User: The target is an archaeal ribosomal protein eL8/eL30/eS12/Gadd45 domain-containing protein.

Target sequence: MSVEQLKKALKEEKCTFGLDETVKNLKRGKASTVFLATDCKASVREKIIYYKKLGKLNVIELEINGHEVGALSKKQFSVSVLSF

Starting nanobody, numbered sequentially: QVQLQESGGGLVAAGGSLRLSCAASGNTSSIKIMGWYRQAPGKERELVASIRRVLPPIYADSVKGRFTISRDNAKNTVYLAMASLKPEDTAVYYCAATDNGLYGLAGRNPEDYDYWGQGTQVTVSS

Here is the predicted structure of the unmutated complex.
Amino acid sequence: MSVEQLKKALKEEKCTFGLDETVKNLKRGKASTVFLATDCKASVREKIIYYKKLGKLNVIELEINGHEVGALSKKQFSVSVLSF
Amino acid sequence: QVQLQESGGGLVAAGGSLRLSCAASGNTSSIKIMGWYRQAPGKERELVASIRRVLPPIYADSVKGRFTISRDNAKNTVYLAMASLKPEDTAVYYCAATDNGLYGLAGRNPEDYDYWGQGTQVTVSS
Repeated sequence: MSVEQLKKALKEEKCTFGLDETVKNLKRGKASTVFLATDCKASVREKIIYYKKLGKLNVIELEINGHEVGALSKKQFSVSVLSF
Repeated sequence: QVQLQESGGGLVAAGGSLRLSCAASGNTSSIKIMGWYRQAPGKERELVASIRRVLPPIYADSVKGRFTISRDNAKNTVYLAMASLKPEDTAVYYCAATDNGLYGLAGRNPEDYDYWGQGTQVTVSS
């Protein structure tokens, strides 16, 4: 379910990759949904959960790891955080 | 250009329900985000709910659990199902839309929207 939602979003929306750019966009009100890969580091996950607790973010936990997310996103590297 | 027309407003007793509709016309295939805002007398226009094409909707805290935004992309129409209405929900409700989905616009701020409807009055009597 969540992987299919990510695939649809990648087709229709411009995606932001990585924690730093995601946080920048959250602060600017330019992101509302974050996907996390299964192997997302705990420190990264905790930072994203902070913004969820502030009511600024929907968080979707994926069933696939960052390597698989990278492949879906046509990236040559692992992707553990994506935002829209 | 996109034109928005709200409907479904009216007078309702506290605890009641209403369903607002907003039909979009014109160049509607490009619409990325649609939403509902409301403005009570003497207050700023505030977000009620917004919805993107495929991602989860956003709700104001004051309406979570009572209001549901939904979207029929084939009809270019957005709906707001309002339940358990309270007198403080009394306001003019505005439909808003934008074809600008650039760079992660979330639909949280009025500045995110290019098109606005004329508004429909919702009055909740005690």

Expert: All structures and binding effects here are predictions; none of these nanobodies has been made or tested.

User: In the nanobody's CDR3, G104 forms a backbone-to-backbone hydrogen bond with target A31. What does G104I do?

Expert: Computed binding goes down, and the design has no reliable placement on the target. A bulky, branched side chain may not fit where the backbones come so close. The starting sequence remains the template.

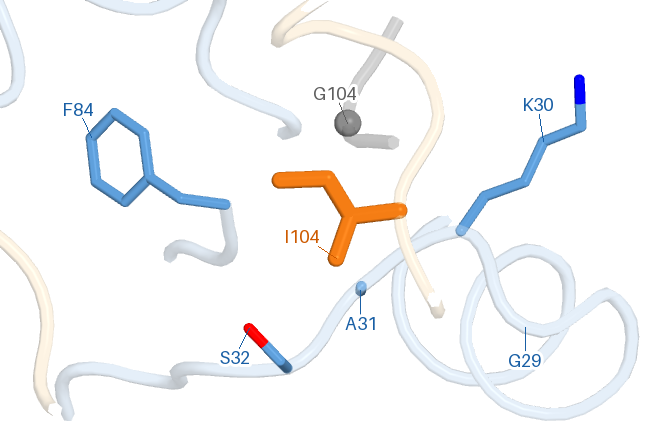
G104I laid onto the earlier pose near target K30, A31 and S32, with the old side chain gray, the new one orange and target residues blue. In every panel, a dashed line is a polar contact in that particular model; the text follows the consensus of the predictions, so the two can differ.

User: In CDR2, R52 forms a salt bridge with target E13 and hydrogen bonds to S32 and the F84 backbone, while also resting against F84. R53 pairs with target E12. What about R52Q with R53P?

Expert: The pair is predicted to be damaging, and the binding mode becomes uncertain. Both positive charges facing the glutamates disappear, and proline may distort the loop, so either substitution could be responsible.

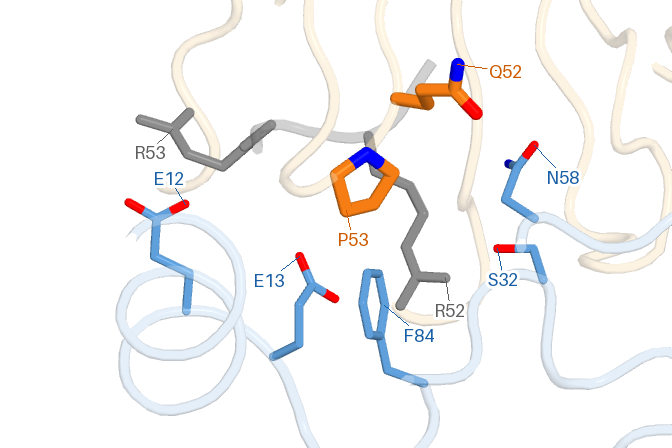
R52Q and R53P near target E12, E13, S32 and F84.

User: Next come P56G and N100Q. P56 lies against target I60, while N100 has no steady contact.

Expert: This design is predicted to bind worse, without a trustworthy pose. Glycine removes a nonpolar ring and probably loosens CDR2, though N100Q may contribute.

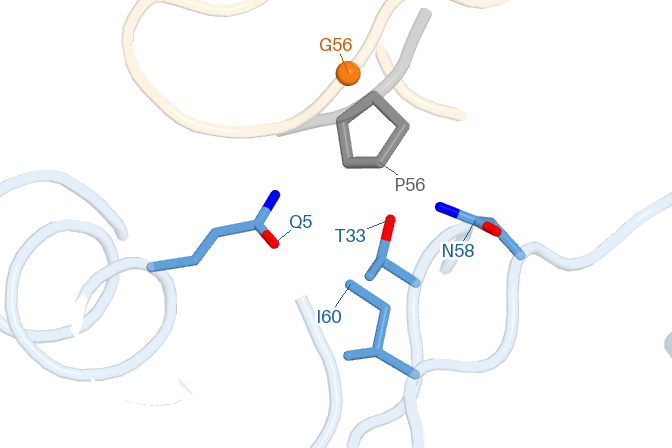
P56G near target Q5, N58 and I60.

User: R108 in CDR3 leans on target K56 and hydrogen bonds to its backbone. How does R108I fare?

Expert: It brings a large predicted gain and becomes the template. I108 gives up the hydrogen bond but nestles against target G29 and K56. Nanobody L47 and I58 now also meet K56, and the P56 backbone bonds to target N58. Isoleucine likely suits the lysine's hydrocarbon stem while removing repulsion between two positive charges.

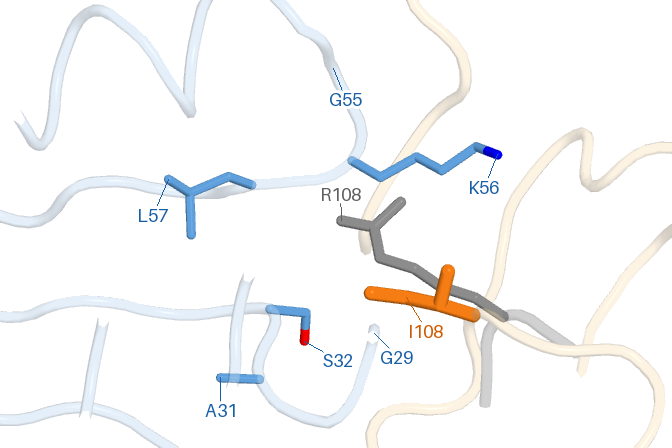
R108I near target G29, S32 and K56.

User: What if I108N replaces that isoleucine, together with Y59M in CDR2, where the tyrosine only grazes target K56?

Expert: The predicted effect is negative, so the template stays. N108 merely brushes K56, M59 has no stable contact, and nanobody L55 loses a contact with target E13. Polar asparagine probably covers the lysine stem poorly, but its effect is not isolated.

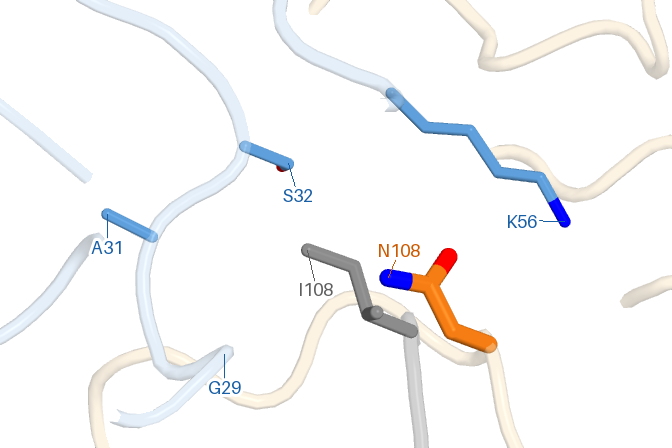
I108N near target G29, S32 and K56.

User: And I108Y with V54T? I108 touches target G29 and K56; V54, in CDR2, touches the target's helical K8 and E12 and bonds to Q5 through its backbone.

Expert: Computed binding goes down sharply, leaving no dependable pose. Tyrosine may be too large for its site, or threonine's hydroxyl may sit poorly against the hydrocarbon parts of the helix side chains.

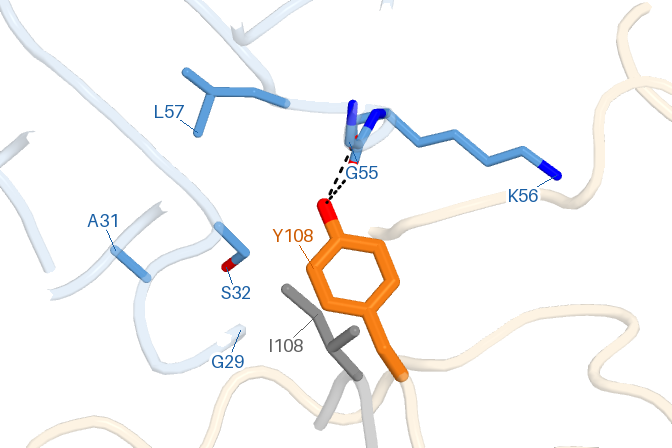
I108Y near target G29, K56 and L57.

User: Nanobody I58, in CDR2, sits against target S32 and K56. What happens with I58D?

Expert: There is a large predicted loss, and the complex cannot be placed with confidence. Although aspartate might seem a natural partner for lysine, partly burying its charge may cost more than any pairing returns.

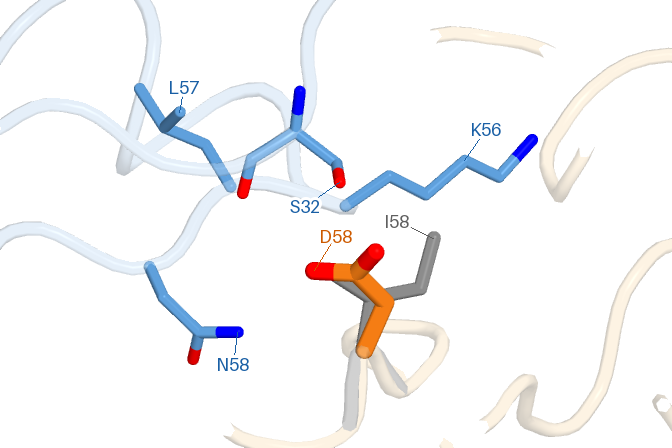
I58D laid onto the earlier pose near target S32, K56, L57 and N58.

User: Nanobody L55 contacts target A9, E13, T33, F35 and F84. How does L55V compare?

Expert: It is predicted to bind far worse, with no well-defined pose. Valine is also hydrophobic, but it is shorter and branches nearer the backbone. It probably cannot fill this largely nonpolar pocket between helix and strands.

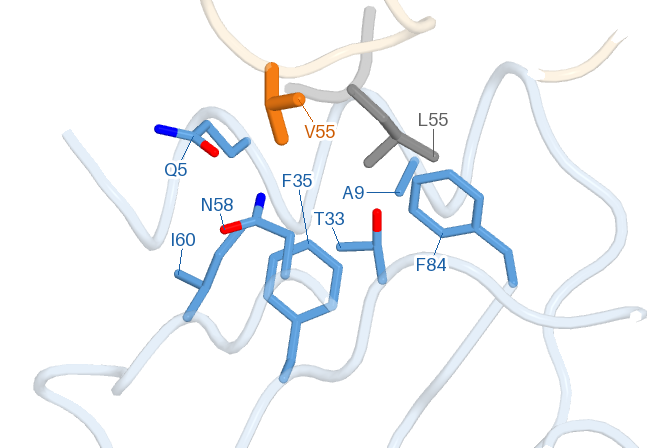
L55V near target A9, T33, F35 and F84.

User: What about I58S with Y103N? I58 touches target S32 and K56, whereas Y103 in CDR3 has no steady contact in the template.

Expert: The pair is predicted to be tolerated, with binding about unchanged, and is not carried forward. S58 lightly touches target S32, K56 and N58, while N103 makes no lasting contact. A small neutral residue seems acceptable at 58, which suggests that aspartate's problem is its charge.

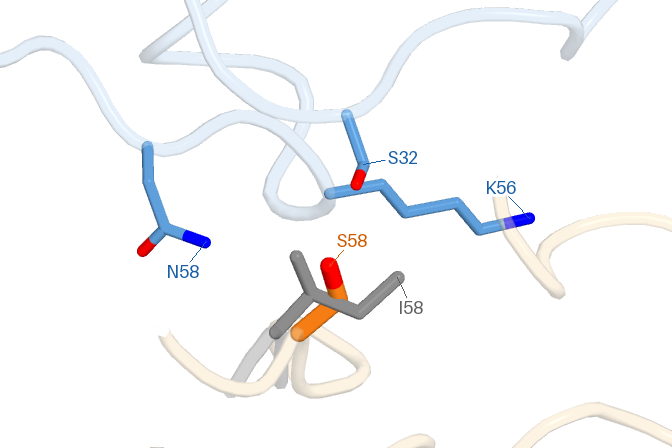
I58S near target S32, K56 and N58.

User: Now I58L changes that same isoleucine, along with G104S, where the glycine now just skims target K30.

Expert: Computed binding goes up, making this the template. L58 keeps target S32 and K56 and adds L57, while S104 hydrogen bonds to the K30 backbone. Nanobody A106 gains a backbone hydrogen bond to target S32, N109 bonds to the G29 backbone, and D112 forms a salt bridge with K30. The nanobody's L55 lets go of target E13, and its P56 of N58.

CDR3 appears to settle more closely on the target loop, with serine small enough to fit where isoleucine may not. Neither substitution can take sole credit.

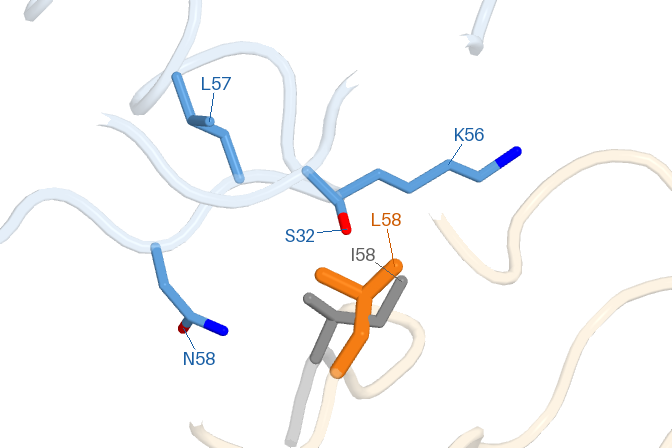
I58L near target S32, K56 and L57.

User: Neither I33 in CDR1 nor D114 in CDR3 steadily touches the target. What do I33V and D114K do together?

Expert: They are predicted to be advantageous, and both enter the template. Neither new residue makes a steady contact either, so the contacts do not explain the gain.

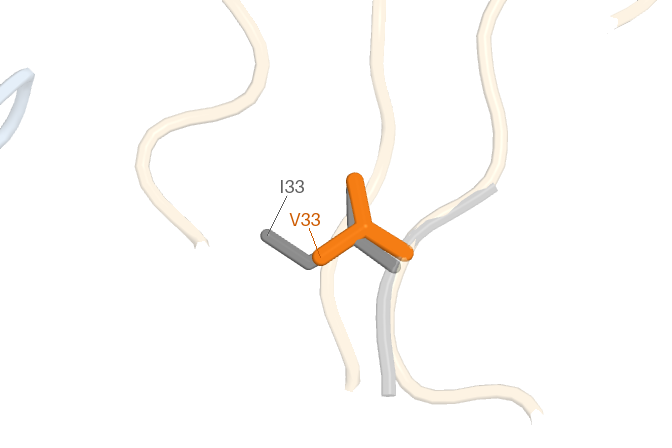
I33V, with no target residue close enough to be drawn.

User: Nanobody D112 has that salt bridge with target K30. What is the effect of D112T?

Expert: The predicted effect is strongly negative. T112 makes no persistent contact, being uncharged and unable to replace the ion pair. Since this is the only substitution, the bridge looks important for holding CDR3 against the target loop.

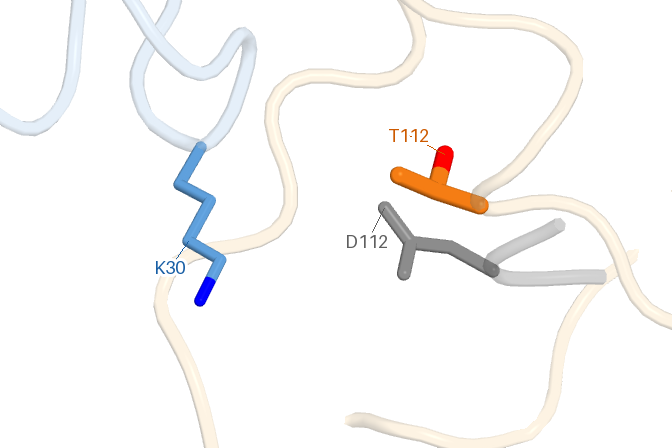
D112T near target K30.

User: Consider R52S with L105R. R52 engages target E13, S32 and F84, and L105 in CDR3 rests against E13.

Expert: A large predicted loss follows, with no credible pose. Serine is too short to reproduce the arginine's contacts, and a new arginine near E13 evidently does not rescue the design. L105R could also be harmful itself.

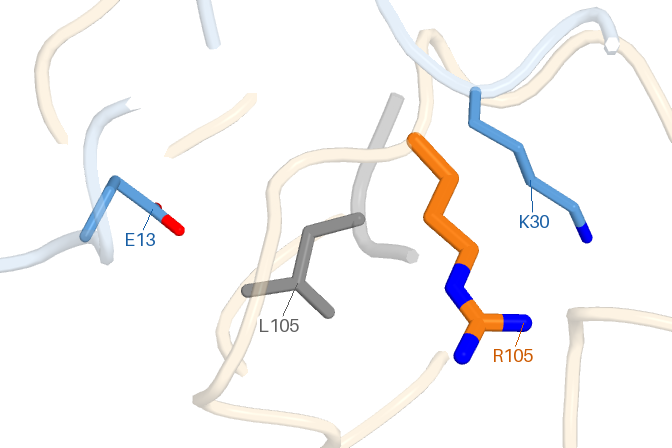
L105R near target E13 and K30.

User: How about P57D with L105M? The backbone of P57, in CDR2, hydrogen bonds to target N58, and L105 touches target E13.

Expert: This combination is predicted to be very damaging, and its placement is unresolved. Replacing proline may relax the loop shape that presents the backbone to the target strand. Flexible methionine may also fit less well than leucine, and the two effects cannot be separated.

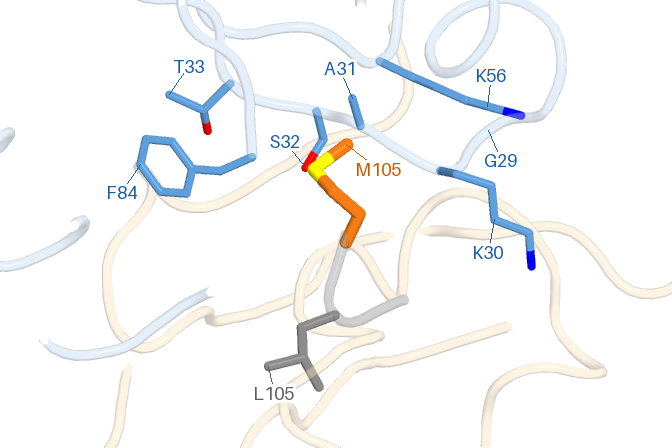
L105M laid onto the earlier pose near target K30, A31, S32 and F84.

User: S104 touches target K30 and bonds to its backbone. A106 lies against target K30 and A31, with a backbone hydrogen bond to S32. What do S104G and A106R give?

Expert: Computed binding drops steeply. G104 has only a glancing contact with K30, and R106 trades the alanine's contacts for target F84. Nanobody P56 regains its bond to target N58, but L105, I108 and N109 lose their contacts with target E13, K56 and the R28 backbone, respectively. The long arginine plausibly displaces CDR3, although losing serine's hydrogen bond may matter too.

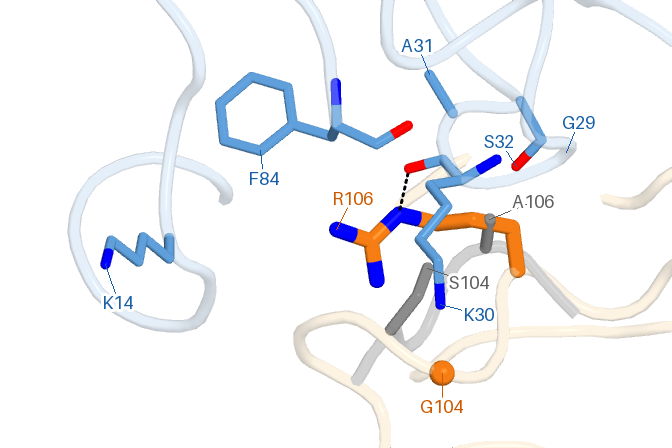
A106R and S104G near target K30, A31, S32 and F84.

User: What does R52W do alone, given the arginine's salt bridge to target E13, hydrogen bond to S32 and contact with F84?

Expert: It is predicted to bind much worse, and no convincing pose emerges. Tryptophan could in principle stack with F84, but it is rigid and cannot form the salt bridge. Together with the glutamine and serine designs, this suggests a need for arginine's charge and reach.

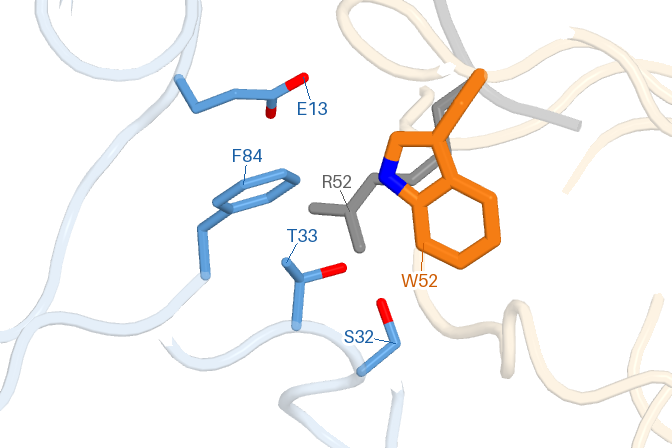
R52W near target E13, S32, T33 and F84.

User: Which design is best overall, and what does this target want from a binder?

Expert: The best carries I33V, I58L, G104S, R108I and D114K. It is predicted to bind far better than the start, with moderate confidence in the modelled interface.

Its sequence is: QVQLQESGGGLVAAGGSLRLSCAASGNTSSIKVMGWYRQAPGKERELVASIRRVLPPLYADSVKGRFTISRDNAKNTVYLAMASLKPEDTAVYYCAATDNGLYSLAGINPEDYKYWGQGTQVTVSS

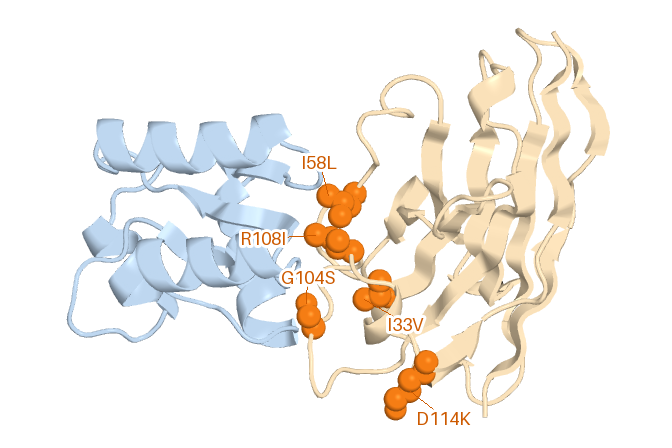
The whole final complex, with the target pale blue, the nanobody pale orange and side chains that differ from the start as orange spheres.

The predictions favor an interface carried by CDR2 and CDR3. The clearest preferences are arginine at 52 for target E13, leucine at 55 for the pocket around F35 and F84, isoleucine at 108 against G29 and K56, and aspartate at 112 for K30.

Evidence from paired substitutions is less certain. It favors a neutral residue at nanobody position 58, preferably leucine, and small residues such as S104 and A106 beside target K30 to S32. It also supports keeping the nanobody's V54, P56, P57 and L105.

The predictions argue against removing either salt bridge, shortening L55, placing a negative charge at 58 or a positive one at 108, and crowding the target loop with bulky side chains at 104 or 106.